Interviewer: How does a small helical binder engage a site that combines greasy side chains, polar helix positions and the backbone of a strand? The target is a YCII-related domain-containing protein from Actinomycetes.

Its sequence is: MQYLVSVIDDKNNPGSTDRQPAISEFNERLIADGYWVFAGGLADTTTATVIDNRGEQAVFSDGPFVESKEYLAGVWVWEAPDLDVALALAAEASKICDRKIEVRPFQ

The starting 75-residue minibinder is: SQREEDEAALAELLEEFYELYDAPEFDYARMQRVANLALQYLRRIGDEEAKELRKEVGPLYFDYENRYYAAKAAQ

Predicted starting complex, target first:
Amino acid sequence: MQYLVSVIDDKNNPGSTDRQPAISEFNERLIADGYWVFAGGLADTTTATVIDNRGEQAVFSDGPFVESKEYLAGVWVWEAPDLDVALALAAEASKICDRKIEVRPFQ
Amino acid sequence: SQREEDEAALAELLEEFYELYDAPEFDYARMQRVANLALQYLRRIGDEEAKELRKEVGPLYFDYENRYYAAKAAQ
């Protein structure tokens, strides 16, 4: 089963850049153990655009779809046998990244 | 066969991956696509050679990403 695993950062308490070596080592383990499907860092939320074309005219709005002190800094897609395994890996990821992690199963 | 198609696609992706890795300038958006796709094909093929290539490609991609973020932070 696949899971969207989101790394959540905070504008008022952003994570440290000196975490990258530990994050890289964690990613290498994910690949070696067969969990890693995709990983990507996201550009700043100021680069986001919201498009709403449900009405008569399309509306294009700058920024994220909701104003929040917390935002997605990056995402993974993991393949794991079940949610319990994904959550255990996410608990490791949260310590390593020093950030909140959200795990959401794909359908 | 599907295996032969996957291996052909992988060969092209690996060629591009190493060209991007060795290039003097970063092209992170393209590298991100190429590396993710290569690792996905390696995962699907899943034989012993593919497992060994994942252990090479993965660390090189993360090294590239780390160097990219370091260069970006220095700007």

Designer: Every structure and binding verdict here comes from computation, and none from measurement. Initially, the binder's second helix lies along target residues Gly34 to Ala39, while its third faces the target helix bearing Ser24 and Ile31. Each variant alters the incumbent, the best binder so far; the contact partners named always belong to the target.

Interviewer: What does tyrosine 61 to arginine do? That third-helix ring grazes target Ala39.

Designer: It underperforms in silico. No reliable pose emerges, so contacts cannot explain why.

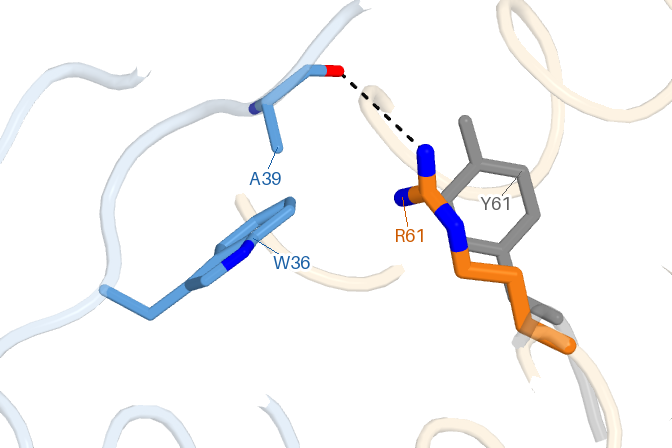
Tyrosine 61 to arginine near target Trp36 and Ala39, with the old side chain gray, the new orange and target residues blue. These views use one predicted model apiece and draw its polar contacts as dashes; the text goes by what most predictions agree on, which may be fewer bonds.

Interviewer: And arginine 54 to asparagine with asparagine 66 to aspartate? In that helix, Arg54 rests against Ile31 and Asn66 hydrogen-bonds to Ser24.

Designer: The pair is predicted to be neutral. Both contacts survive, which probably explains the tolerance, and the incumbent stays.

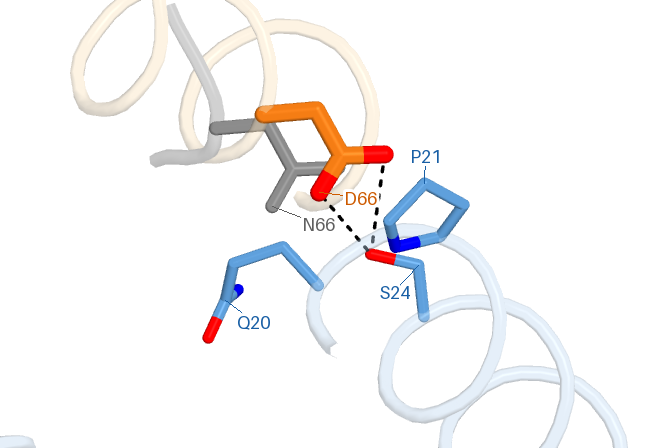
Asparagine 66 to aspartate beside target Gln20, Pro21 and Ser24.

Interviewer: What about asparagine 66 to threonine alone, at that Ser24 bond?

Designer: The modelled interaction gets stronger, making this the incumbent. Thr66 keeps the bond and adds packing against Gln20, plausibly through its methyl group. Binder Phe62 and Tyr69 also gain contacts, although the second helix loses some.

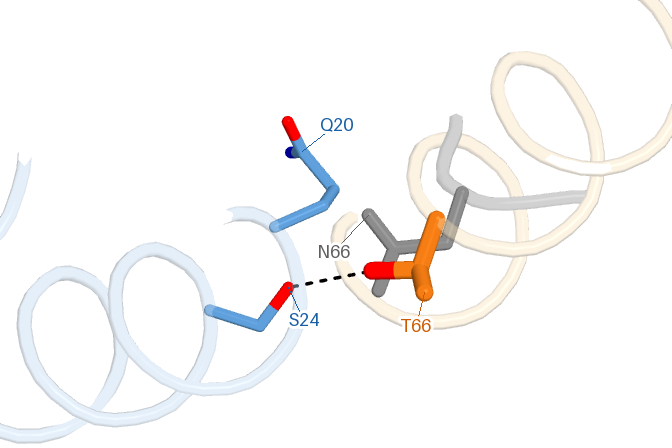
Asparagine 66 to threonine beside target Gln20 and Ser24.

Interviewer: Take alanine 8 to glutamate with threonine 66 to asparagine. Ala8, in the first helix, has no stable partner; Thr66 meets Gln20 and Ser24.

Designer: That variant is inferior by the score. Glu8 finds no partner, and Asn66 holds only Ser24. Losing the Gln20 packing may be the cost.

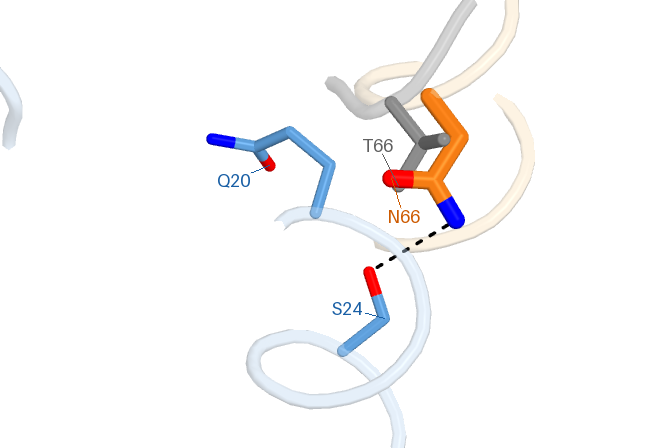
Threonine 66 to asparagine near target Gln20 and Ser24.

Interviewer: How about arginine 43 to methionine with glutamate 65 to asparagine? Second-helix Arg43 bonds to Gly34's backbone, touches Val37 and forms a salt bridge with Glu79. Glu65 skims Gln20.

Designer: Together they are predicted to be deleterious. Met43 merely leans on Gly34, and Asn65 has no lasting contact. Methionine cannot replace arginine's charge or hydrogen bond, which may contribute.

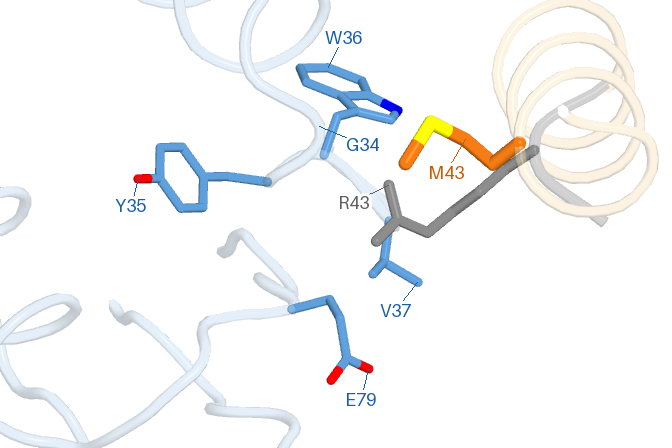
Arginine 43 to methionine near target Gly34, Val37 and Glu79.

Interviewer: And asparagine 36 to glutamine with threonine 66 to asparagine? Second-helix Asn36 touches Phe38 and bonds to Ala39's backbone; Thr66 still meets Gln20 and Ser24.

Designer: The score is essentially unchanged, so neither is kept. Gln36 preserves its predecessor's contacts and adds Trp36, while Asn66 loses Gln20. A longer amide apparently can serve this strand.

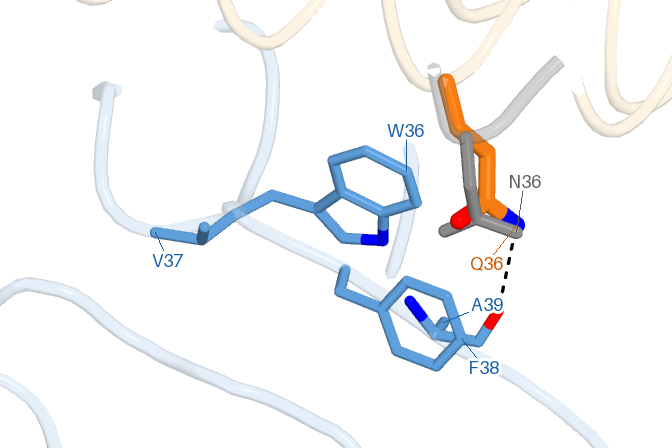
Asparagine 36 to glutamine beside target Trp36, Phe38 and Ala39.

Interviewer: Consider tyrosine 28 to glutamate, arginine 54 to isoleucine and phenylalanine 62 to asparagine. Tyr28 grazes Gly41, Arg54 meets Ile31, and third-helix Phe62 nestles among Ser24, Asn27, Glu28, Ile31 and Trp36.

Designer: The modelled interaction gets much weaker. Binder Glu28 has no stable partner, Ile54 hardly reaches Ile31, and Asn62 retains only Asn27. Removing the broad phenyl ring is a likely cause, though it is not isolated.

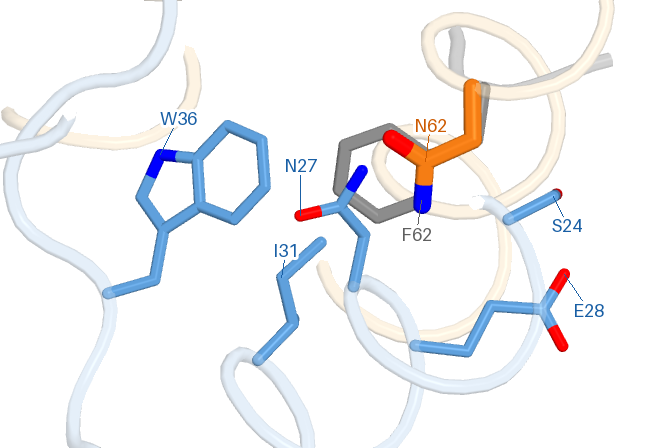
Phenylalanine 62 to asparagine among target Asn27, Ile31 and Trp36.

Interviewer: What happens in that same niche with phenylalanine 62 to tyrosine alone?

Designer: It is inferior by the score. Tyr62 hydrogen-bonds to Asn27 and Trp36 but packs against only Asn27 and Ile31, while binder Thr66 and Tyr69 lose Gln20. The hydroxyl's bonds seem not to repay the lost packing.

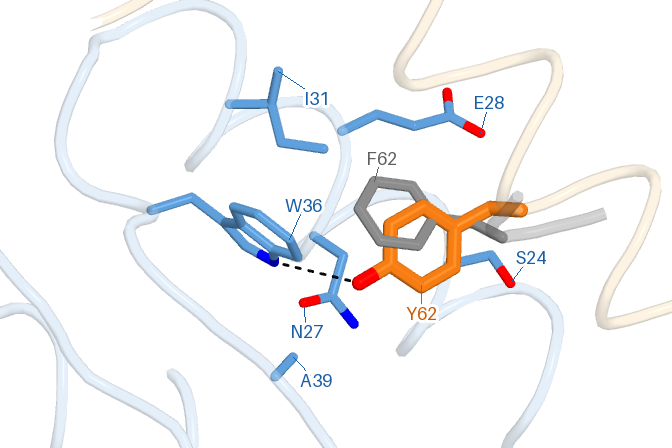
Phenylalanine 62 to tyrosine among target Asn27, Ile31 and Trp36.

Interviewer: And arginine 43 to leucine with proline 59 to lysine? Arg43 engages Gly34, Val37 and Glu79; third-helix Pro59 touches Glu28.

Designer: They come out level in silico, and the incumbent stands. Leu43 only brushes the target, and Lys59 keeps Glu28. New contacts from binder Arg54 to Trp36's backbone and binder Lys55 to Ala32 may compensate.

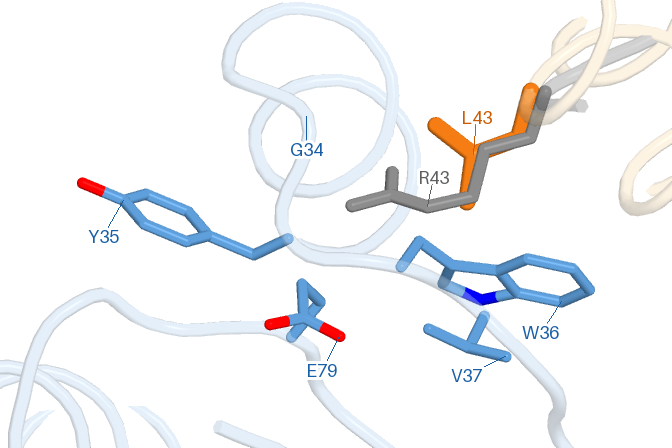
Arginine 43 to leucine near target Gly34, Trp36 and Val37.

Interviewer: Suppose arginine 54 to glutamine, at Ile31, accompanies threonine 66 to asparagine, at Gln20 and Ser24?

Designer: This outperforms the incumbent in silico, and both substitutions carry forward. Gln54 keeps Ile31, Asn66 now holds both Gln20 and Ser24, and binder Gln40 regains a bond to Val37's backbone. The preference at 66 appears to depend on context.

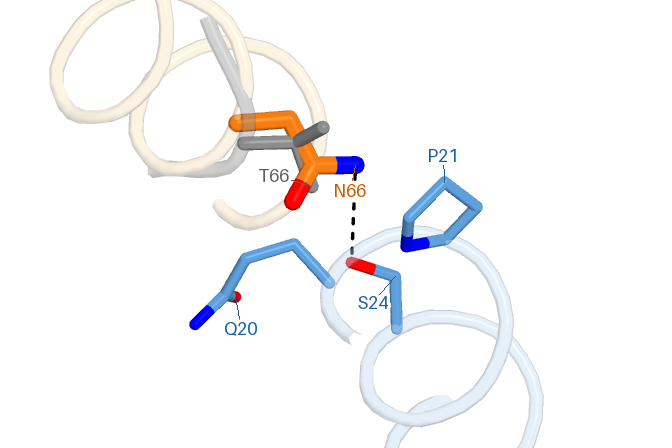
Threonine 66 to asparagine beside target Gln20, Pro21 and Ser24.

Interviewer: What of arginine 43 to glutamate with tyrosine 69 to valine? Arg43 pairs with Gly34 and Glu79; third-helix Tyr69 lies against Gln20.

Designer: They are predicted to be strongly deleterious. Glu43 just skims Ile31 and Gly34, and Val69 loses contact. Repulsion from Glu79 and valine's shorter reach could both matter.

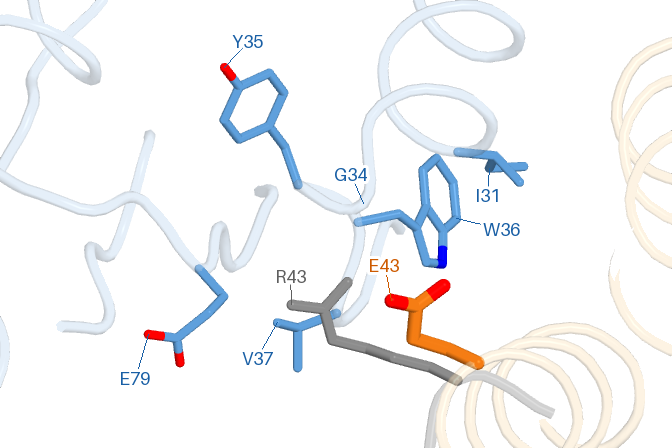
Arginine 43 to glutamate near target Ile31, Gly34 and Glu79.

Interviewer: And glutamine 54 to leucine, where the amide rests on Ile31?

Designer: It is far inferior by the score. Leu54 still touches Ile31, and binder Phe62 loses Trp36, which hardly explains so large a drop. A hydrophobic neighbor evidently does not guarantee that leucine suits.

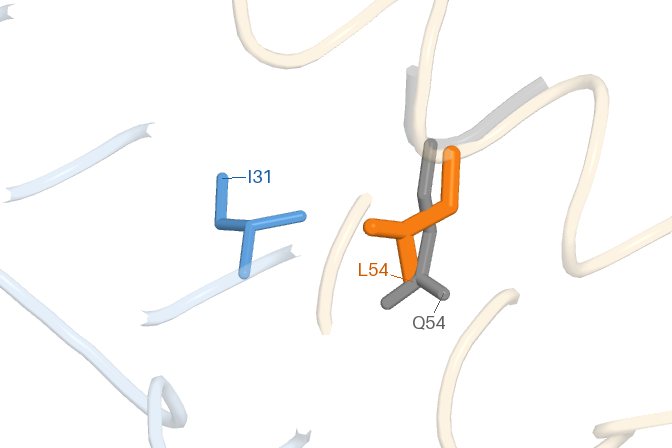
Glutamine 54 to leucine beside target Ile31.

Interviewer: How do glycine 58 to alanine and tyrosine 69 to phenylalanine fare? Third-helix Gly58 scarcely reaches Ile31, and Tyr69 meets Gln20.

Designer: The pair is predicted to be beneficial and becomes the incumbent. Ala58 settles against Ile31, while Phe69 has no stable contact. Alanine may fill a gap and steady the helix, but the credit cannot be separated.

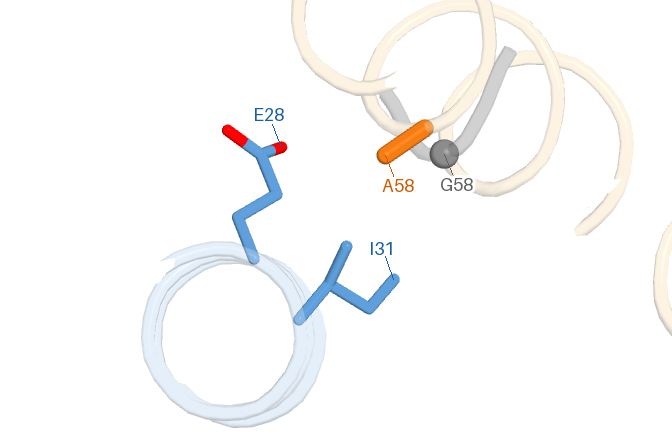
Glycine 58 to alanine beside target Glu28 and Ile31.

Interviewer: Take asparagine 36 to isoleucine with arginine 43 to tyrosine. Asn36 touches Trp36 and Phe38 and bonds to Ala39; Arg43 engages Gly34 and Glu79.

Designer: The variant underperforms badly in silico, with no trustworthy pose. Disturbing both links to the target backbone is a possible reason.

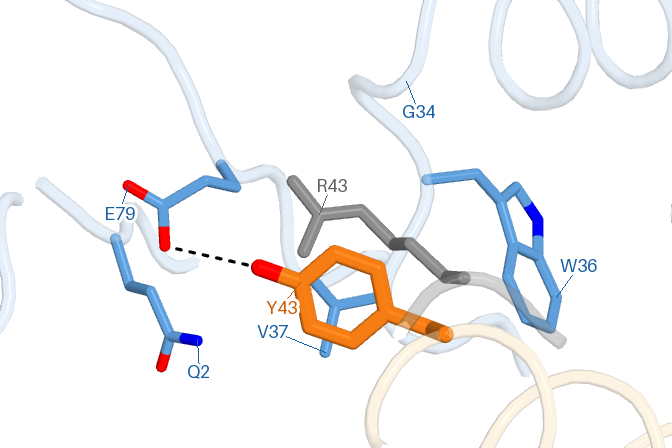
Arginine 43 to tyrosine near target Gly34, Val37 and Glu79.

Interviewer: And asparagine 36 to lysine, at that same strand, with proline 59 to asparagine, at Glu28?

Designer: The modelled interaction weakens sharply, and the pose is uncertain. Lysine might fit poorly where an amide meets backbone, but no contacts confirm that.

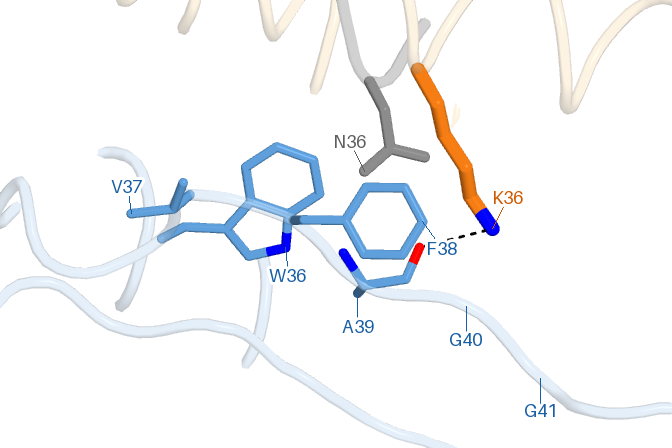
Asparagine 36 to lysine beside target Trp36, Phe38 and Ala39.

Interviewer: Consider glutamine 32 to glutamate, proline 59 to lysine and glutamate 65 to valine. Second-helix Gln32 brushes Ala39, Gly40 and Gly41, Pro59 touches Glu28, and Glu65 skims Gln20.

Designer: This is superior by the score, and all three are kept. Glu32 lies against Gly40 and bonds to Gly41's backbone, Lys59 only grazes Glu28, and Val65 joins Phe69 against Gln20. Binder Leu39 loses Ile31. The carboxylate's backbone bond and the added packing may both help.

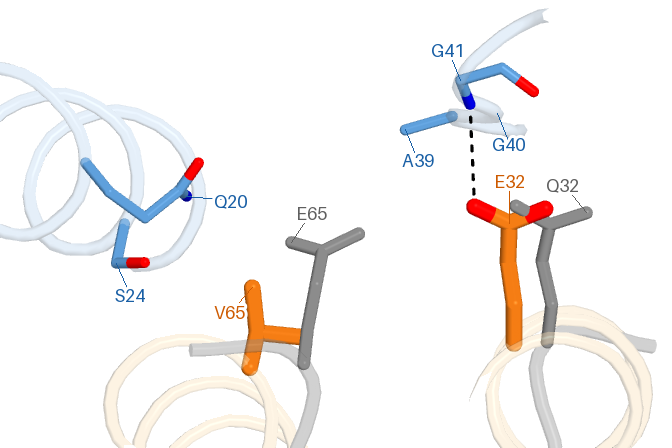
Glutamine 32 to glutamate and glutamate 65 to valine, with target Gln20, Gly40 and Gly41.

Interviewer: What about asparagine 36 to tyrosine with phenylalanine 62 to glutamine? Asn36 holds Trp36, Phe38 and Ala39; Phe62 covers Ser24, Asn27, Glu28 and Ile31.

Designer: The prediction is strongly deleterious, and no dependable pose remains. Presumably the binder suffers from changing a central contact on each interface helix.

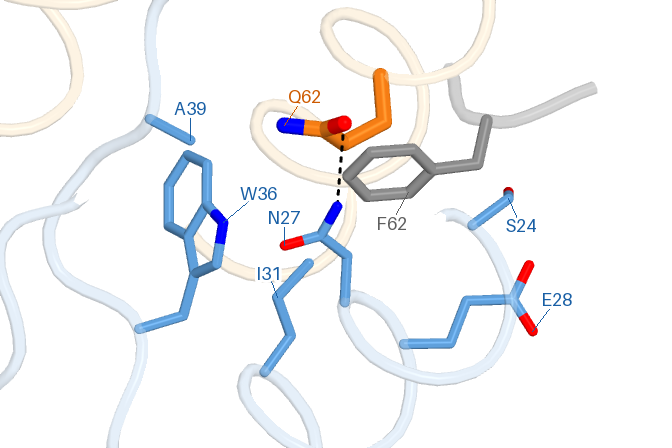
Phenylalanine 62 to glutamine among target Ser24, Asn27, Glu28 and Ile31.

Interviewer: And arginine 43 to serine with phenylalanine 69 to threonine? Arg43 bonds to Gly34, and Phe69 rests on Gln20.

Designer: The modelled interaction gets weaker. Thr69 touches Thr17 and Gln20, but Ser43 has no stable partner, probably being too short. Either substitution could contribute.

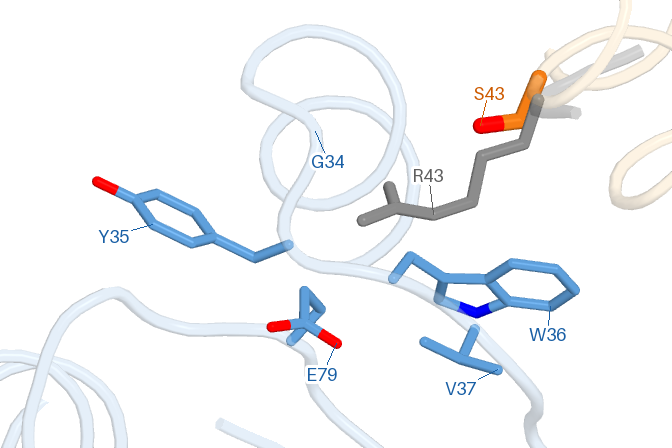
Arginine 43 to serine near target Gly34, Val37 and Glu79.

Interviewer: Which design is best overall?

Designer: The one carrying Glu32, Gln54, Ala58, Lys59, Val65 and Phe69, with Asn66 restored. It far outperforms the start in silico, with a confidently predicted interface.

Its sequence is: SQREEDEAALAELLEEFYELYDAPEFDYARMERVANLALQYLRRIGDEEAKELQKEVAKLYFDYVNRYFAAKAAQ

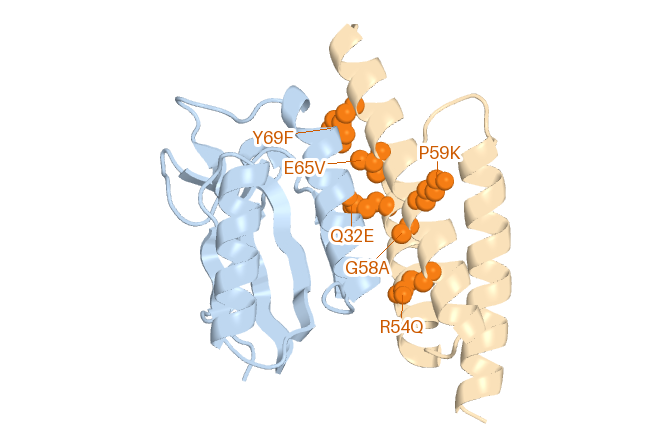
The final complex, with the target pale blue, the binder pale orange and side chains that differ from the start as orange spheres.

Interviewer: So what does this target want from a binder?

Designer: Along the strand and its adjoining loop, the predictions favor side chains that hydrogen-bond to target backbone: binder Glu32 to Gly41, an amide at 36 to Ala39, Gln40 to Val37 and Arg43 to Gly34, with Leu39 against Trp36. Facing the target helix, they favor phenylalanine at 62, glutamine at 54 and alanine at 58 beside Ile31, a small polar residue at 66 for Ser24, and nonpolar Val65 and Phe69 against Gln20.

Single substitutions argue against arginine at 61, tyrosine at 62 and leucine at 54. Less directly, combined ones argue against losing the amide at 36 or the ring at 62, and against replacing Arg43, where only the leucine-containing variant holds level.